User: What chemical problem does this site on a DUF3820 family protein from Bacteroidota pose for a nanobody?

Target sequence: MDFDPREQLLKLAHAKMPFGKYEGRFLVDLPEYYVIWLKNNRLPQGLLGRQILEVYELKLNGMESILRELRSRYRKP

Starting nanobody: QVQLQESGGGLVQPGGSLRLSCAASGFTFLIYAMRWYRQAPGEEREFVAFISRATGTTNYADSVKGRFTISRDNGKNTLYLQMNSLKPEDTAVYFCVATTLNLEDSWGQGTQVTVSS

Modelled complex:
């Protein structure tokens, strides 16, 4: 029953948009306006929606580069 | 560096309540998620509760679901654990843990909770 935030964070670092205008782009690389629009209008259910909210907060705090470093340093889980 | 300090532990009778606090300081902007663990004498550390910084998504060990509530005060960089309906089996040292965006865990020193008649 342990929840492993390391695994969750690495999954986020490698997650890609599965549909729409930016299909195939890493979530962290989605434009801010698009992340805001999804959050306010069409937030996906489940894991993807939570990951988009995580990306939104990282962008608000200017922490995208940390996530990009993790992606380059660690392989997709 | 993230530093964590727990407080709020103590002695309580079965059925009682306690609220634990964990104050975070240092590079708190690096915190991705926070957890509570506990350790009873002679046992391994056991997961209790999790909260994500960004979404407030929570998860609980089955043994505490419905009795314990994890929460955060974003303005104070403080993590809480509200413990209700306490049982002797909840007796342990409770640890606050922060996982940072660098994939590192920081642990507090722990606070003792004792549930006894």
């Amino acid at each position: 029953m342990d929840f492993d935030p390391r695994e969750q964070l690495l999954k986020l670092a490698h997650a890609k948009m599965p549909f729409g205008k930016y299909e195939g782009r890493f979530l962290v690389d989605l434009p801010e306006y698009y992340v805001i629009w999804l959050k306010n209008n069409r937030l996906p259910q489940g894991l993807l929606g939570r990951q988009i909210l995580e990306v939104y907060e990282l962008k608000l705090n200017g922490m995208e580069s940390i996530l990009r470093e993790l992606r380059s340093r660690y392989r997709k889980p | 560096q993230v530093q964590l300090q727990e407080s709020g532990g103590g002695l309580v009778q079965p059925g009682g309540s306690l609220r634990l606090s964990c104050a975070a300081s240092g590079f708190t902007f690096l915190i991705y998620a926070m957890r509570w663990y506990r350790q009873a004498p002679g046992e391994e550390r056991e997961f209790v509760a999790f909260i994500s910084r960004a979404t407030g998504t929570t998860n609980y060990a089955d043994s505490v679901k419905g009795r314990f509530t994890i929460s955060r005060d974003n303005g104070k960089n403080t993590l809480y654990l509200q413990m209700n309906s306490l049982k002797p089996e909840d007796t342990a040292v409770y640890f606050c843990v922060a996982t940072t965006l660098n994939l590192e865990d920081s642990w507090g020193q722990g606070t003792q909770v004792t549930v006894s008649s």

Reply: The site is mostly helical, with greasy side chains next to charged ones, so a binder has to cover the hydrocarbon without leaving buried charges unpaired. On the target, Phe3, Pro5, Leu9, Leu58, Met63 and Ile66 supply nonpolar surface, alongside Arg6, Arg50, Glu54 and Glu57.

All structures and binding outcomes here come from computer prediction, with nothing measured. Each variant is compared with the reference, the best design up to that point, and numbering runs sequentially along each chain, without an antibody scheme.

User: The binder's Leu103, in CDR3, touches the target's Arg6, Leu9, Leu10, Leu70 and Tyr74. What happens with isoleucine in place of Leu103?

Reply: The variant ranks far lower, and the prediction cannot place it reliably on the target. Isoleucine is just as greasy but branches closer to the backbone, so this patch probably depends on leucine's shape.

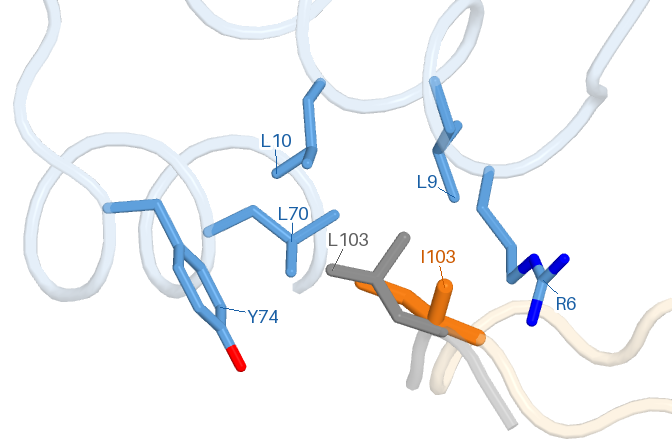
Isoleucine in place of Leu103 near the target's Arg6, Leu9 and Tyr74, with the old side chain gray, the new one orange and target residues blue. The close-ups each come from a single predicted structure, whose polar contacts are dashed; the text follows the consensus of the predictions, so the two can differ.

User: In CDR1, Tyr32 lies against the target's Pro5, Leu9 and Glu54. How about arginine in place of Tyr32?

Reply: That makes a far poorer predicted binder, with no dependable binding arrangement. Arginine could in principle pair with Glu54, but a flexible, charged chain is probably a poor substitute for a ring over Pro5 and Leu9.

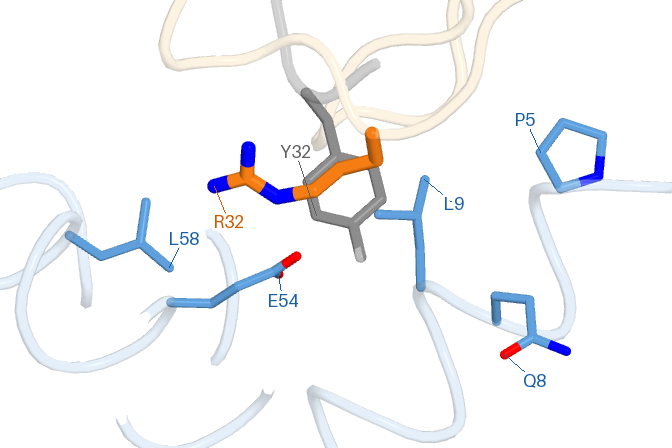
Arginine in place of Tyr32, with the target's Pro5, Leu9 and Glu54.

User: Leu101 of CDR3 meets the target's Leu9, Leu58, Met63 and Ile66. What does isoleucine in place of Leu101 do?

Reply: It ranks lower, and its position on the target is uncertain. The earlier branch may fit this hydrophobic cluster less well. The starting design remains the reference.

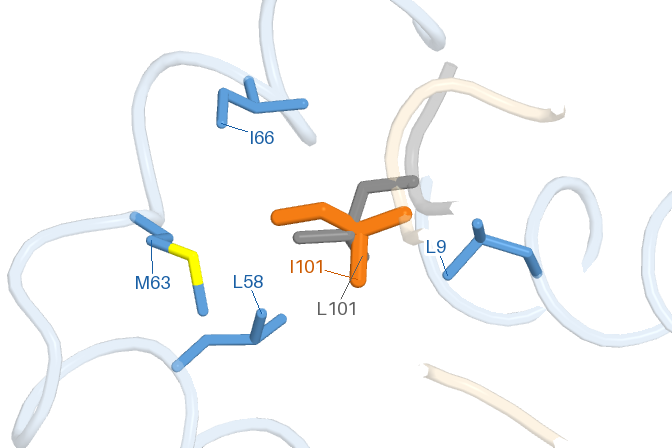
Isoleucine in place of Leu101, with the target's Leu9, Leu58, Met63 and Ile66.

User: Phe29 in CDR1 rests on the target's Met63. What about serine in place of Phe29?

Reply: This variant is expected to be a far stronger binder and becomes the reference. Ser29 only grazes the target's Asn61 and Met63, while the binder's Tyr32 gains contact with the target's Gln8. Serine itself adds little, so removing the bulky ring may let the loop settle more comfortably.

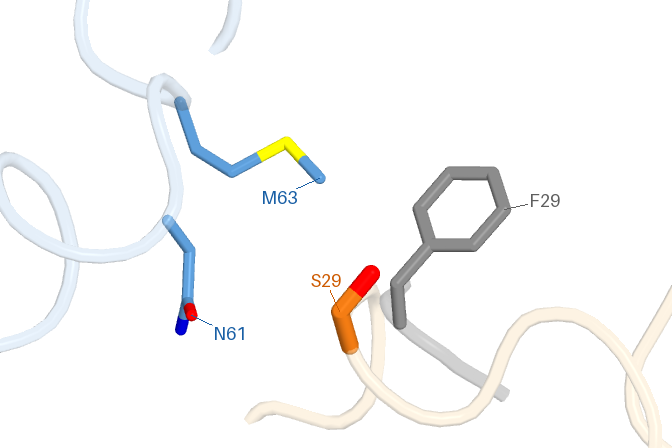
Serine in place of Phe29, with the target's Asn61 and Met63.

User: Arg35, at the end of CDR1, touches the target's Pro5. How does phenylalanine in place of Arg35 fare?

Reply: It ranks far lower. The ring reaches both Phe3 and Pro5 on the target, but the binder's framework Phe47 loses Phe3. The new ring may displace a useful neighbor, so added hydrophobic contact is not necessarily a gain.

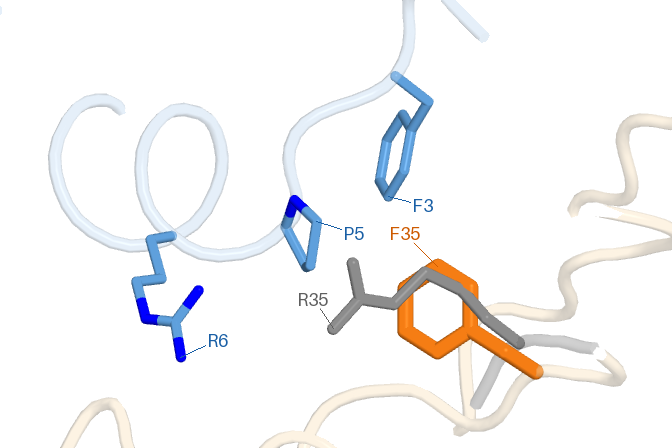
Phenylalanine in place of Arg35, with the target's Phe3, Pro5 and Arg6.

User: Arg53 in CDR2 lies against the target's Glu57 and forms a salt bridge with it. And glutamine in place of Arg53?

Reply: The ranking is about the same, and the reference stays. Gln53 makes no consistent contact with the target. The salt bridge apparently contributes little, perhaps because water competes for both charges.

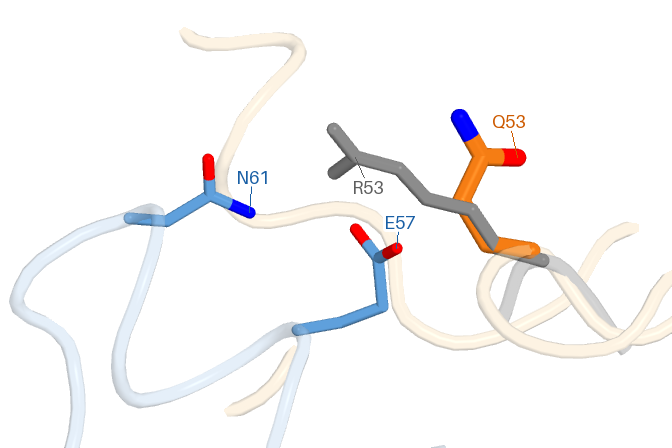
Glutamine in place of Arg53, with the target's Glu57 and Asn61.

User: In the reference, Tyr32 covers the target's Pro5, Gln8, Leu9 and Glu54, and hydrogen-bonds to Glu54. What follows from alanine in place of Tyr32?

Reply: A far weaker binder is expected. Ala32 touches only Leu9. The binder's Phe47 also loses the target's Phe3, and at the target's Glu57 both the close packing of Arg53 and the backbone hydrogen bond from Ala54 disappear. These scattered losses suggest that the tyrosine helps seat the whole nanobody.

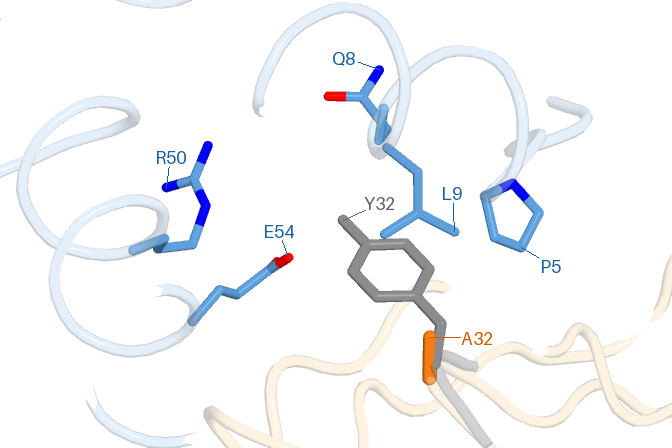
Alanine in place of Tyr32, with the target's Pro5, Gln8, Leu9 and Glu54.

User: With that same tyrosine and its contacts as the baseline, what about leucine in place of Tyr32?

Reply: It is a far poorer predicted binder, and no trustworthy complex emerges. Leucine offers hydrocarbon but neither a flat ring nor a hydroxyl for the target's Glu54, so greasiness alone seems insufficient.

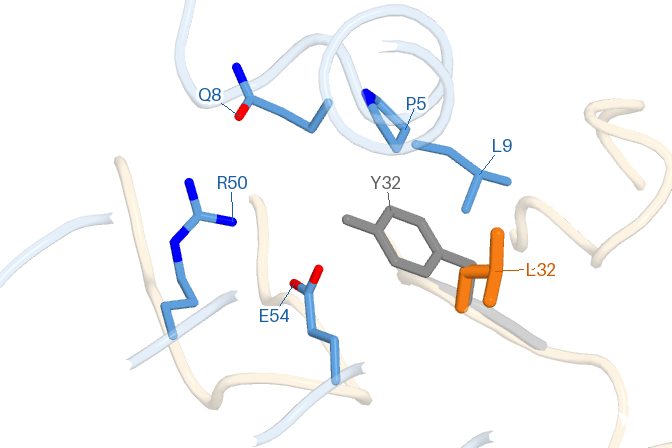
Leucine in place of Tyr32, overlaid on the reference's pose, with the target's Pro5, Leu9 and Glu54.

User: Returning to Arg35, which touches the target's Pro5, what does lysine in place of Arg35 do?

Reply: The variant ranks far lower. Lys35 still touches Pro5, but the binder's Arg53 no longer nestles against the target's Glu57, and Ala54 loses its backbone hydrogen bond to it. Since neither lysine nor phenylalanine substitutes, arginine's flat, hydrogen-bonding tip may support the binder's own shape, though the contacts do not establish that.

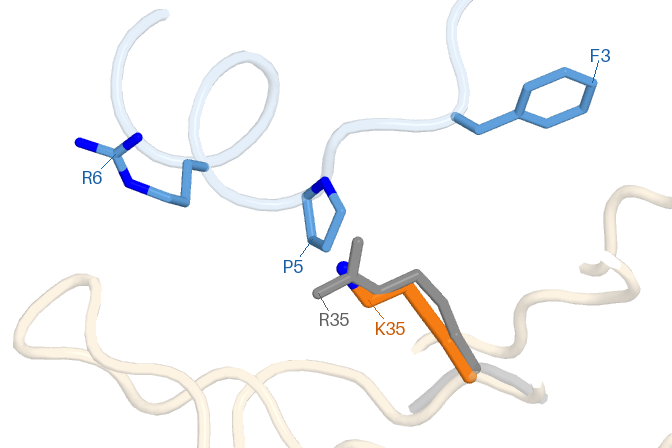
Lysine in place of Arg35, with the target's Phe3, Pro5 and Arg6.

User: With Ser29 present, Leu101 contacts the target's Leu9, Leu58 and Met63. How does isoleucine in place of Leu101 do in this background?

Reply: Here it is expected to be a far weaker binder. Ile101 keeps Leu9 and Met63 but trades Leu58 for Ile66. The binder's Tyr32 loses the target's Gln8, and Arg53 comes away from Glu57, salt bridge included. The altered branching probably shifts how the binder sits.

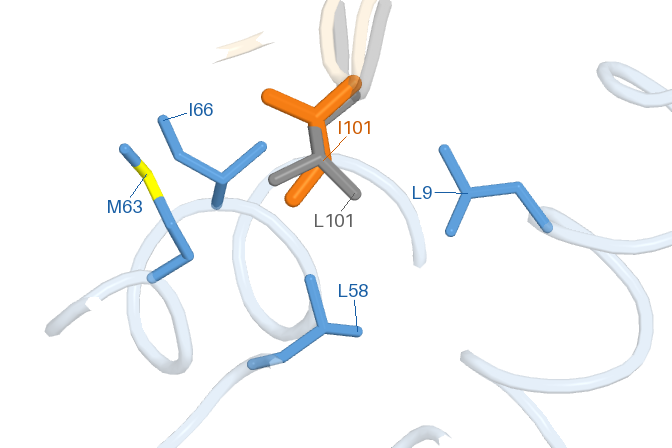
Isoleucine in place of Leu101 in the Ser29 background, with the target's Leu9, Leu58, Met63 and Ile66.

User: Thr55 in CDR2 sits against the target's Arg50 and Leu53. What about asparagine in place of Thr55?

Reply: It ranks about level with the reference and is not carried forward. Asn55 keeps both contacts and adds hydrogen bonds to the target's Arg50 backbone and to Glu54. These may merely replace bonds to water, leaving little net benefit.

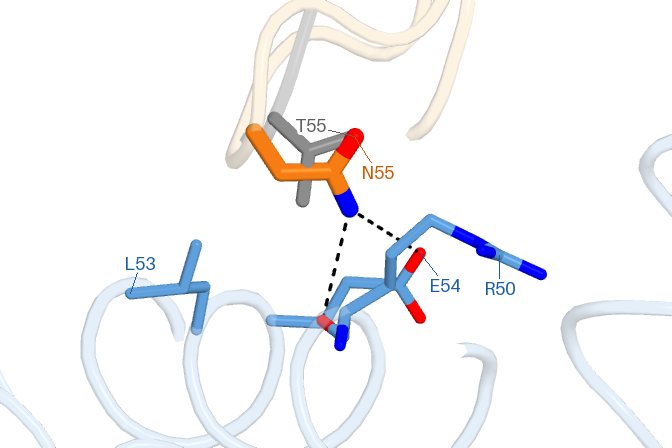
Asparagine in place of Thr55, with the target's Arg50, Leu53 and Glu54.

User: Asn102 in CDR3 only brushes the target's Ile66. What happens with tyrosine in place of Asn102?

Reply: The result is a better predicted binder, which takes over as the reference. Tyr102 settles against Ile66, although the binder's Thr57 loses contact with the target's Arg50. An aromatic face probably covers isoleucine's hydrocarbon better than a small polar amide does.

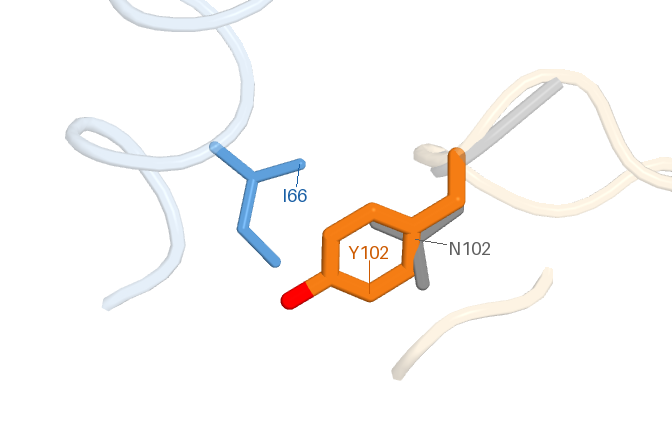
Tyrosine in place of Asn102, with the target's Ile66.

User: Thr99, also in CDR3, touches the target's Pro5. How about phenylalanine in place of Thr99?

Reply: This ranks higher and becomes the reference, carrying Ser29 and Tyr102 with it. Phe99 spans the target's Pro5, Arg6 and Leu9, and Ser29 gains firmer contact with Asn61. In exchange, the binder's Arg35 loses Pro5, while Leu103 loses Leu10 and its backbone hydrogen bond to Arg6. The ring's broader coverage of the helix likely outweighs those losses.

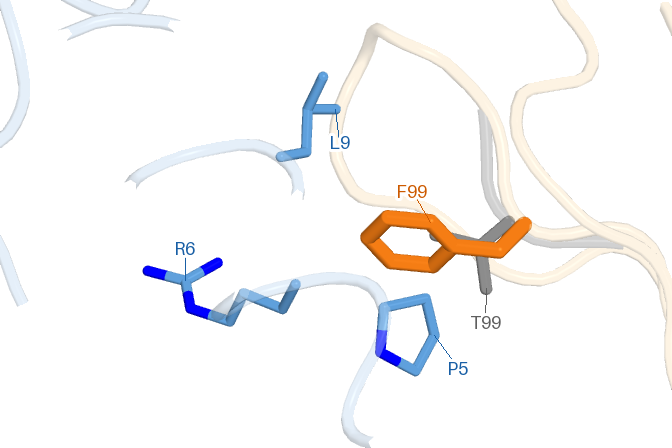
Phenylalanine in place of Thr99, with the target's Pro5, Arg6 and Leu9.

User: Leu30 in CDR1 leans on the target's Met63. What does proline in place of Leu30 do?

Reply: It gives a far poorer predicted binder. Pro30 touches Ile66 as well as Met63, but Ser29 loses the target's Asn61. Proline restricts the backbone and removes its amide hydrogen, which may distort the loop.

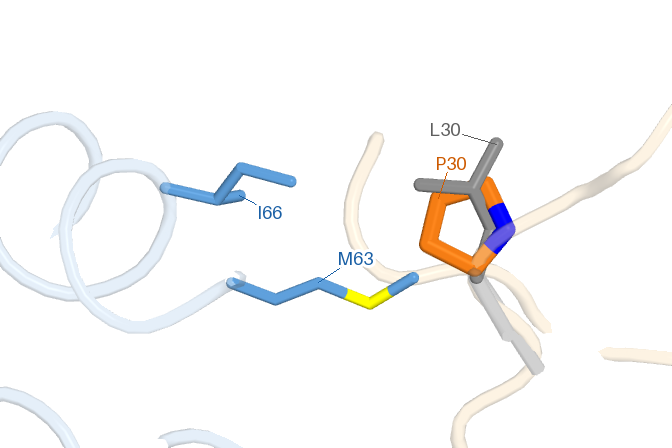
Proline in place of Leu30, with the target's Met63 and Ile66.

User: Tyr32 still covers the target's Pro5, Gln8, Leu9 and Glu54, with its hydrogen bond to Glu54. And tryptophan in place of Tyr32?

Reply: A weaker binder is expected. Trp32 retains contact with Pro5, Leu9 and Glu54 but loses Gln8 and the hydrogen bond, and the binder's Leu103 loses the target's Arg6. The larger ring seems to preserve much of the packing without reproducing tyrosine's fit or polar link.

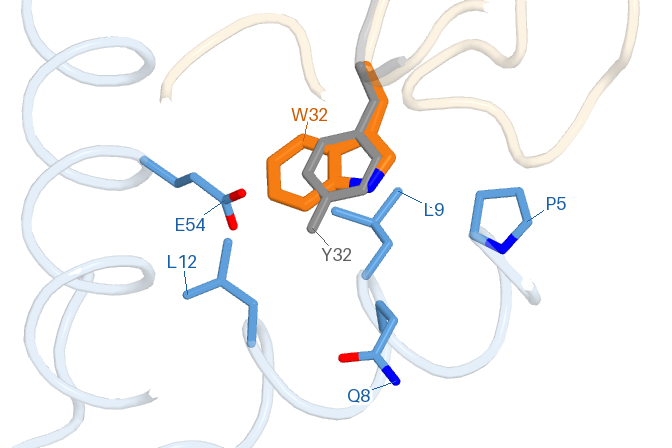
Tryptophan in place of Tyr32, with the target's Pro5, Gln8, Leu9 and Glu54.

User: Leu101 now touches the target's Leu9, Leu58, Met63 and Ile66. What about serine in place of Leu101?

Reply: The variant ranks far lower, and the prediction finds no convincing placement for it. A short, polar side chain would probably leave this cluster unfilled. Together with the isoleucine variants, that suggests both bulk and shape matter.

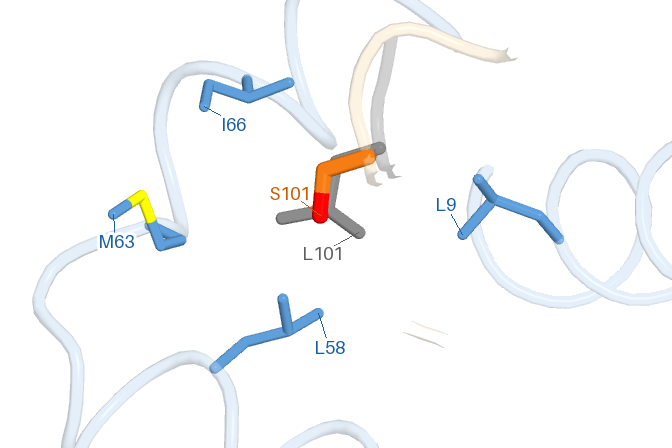
Serine in place of Leu101, overlaid on the reference's pose, with the target's Leu9, Leu58, Met63 and Ile66.

User: Which design is best overall?

Reply: The one with three mutations: serine in place of Phe29, phenylalanine in place of Thr99 and tyrosine in place of Asn102. It is a far better predicted binder than the start, and its interface is modelled with confidence.

Final sequence: QVQLQESGGGLVQPGGSLRLSCAASGFTSLIYAMRWYRQAPGEEREFVAFISRATGTTNYADSVKGRFTISRDNGKNTLYLQMNSLKPEDTAVYFCVAFTLYLEDSWGQGTQVTVSS

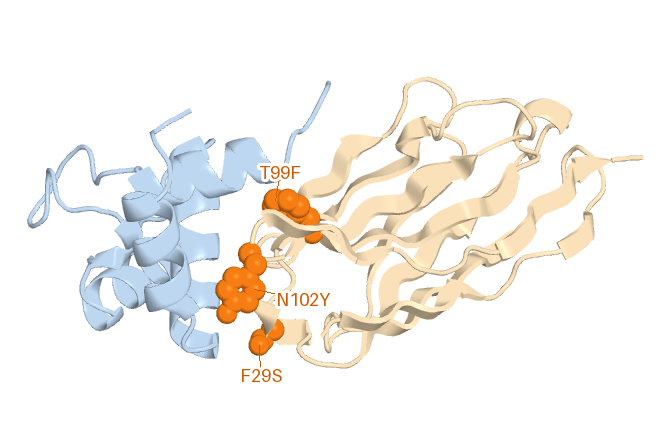
The whole final complex, with the target pale blue, the binder pale orange and the side chains that differ from the start as orange spheres.

User: So what does this target want from a binder?

Reply: The predictions favor closely fitted nonpolar side chains around the target's Pro5 and Leu9. The binder's Tyr32 covers both and hydrogen-bonds to Glu54, Leu101 fills the cluster of Leu9, Leu58, Met63 and Ile66, and Leu103 reaches toward Leu70 and Tyr74. Aromatic rings are favored at binder position 99, over the target's Pro5, Arg6 and Leu9, and at 102, against Ile66. Small serine is preferred to phenylalanine at 29.

The polar contacts of the binder's positions 53 and 55 appear more negotiable. The predictions argue against replacing Tyr32, swapping Leu101 or Leu103 for isoleucine, making position 101 small and polar, or putting proline at 30. They also favor keeping Arg35, although its replacements precede Phe99 and it has no steady target contact in the final design.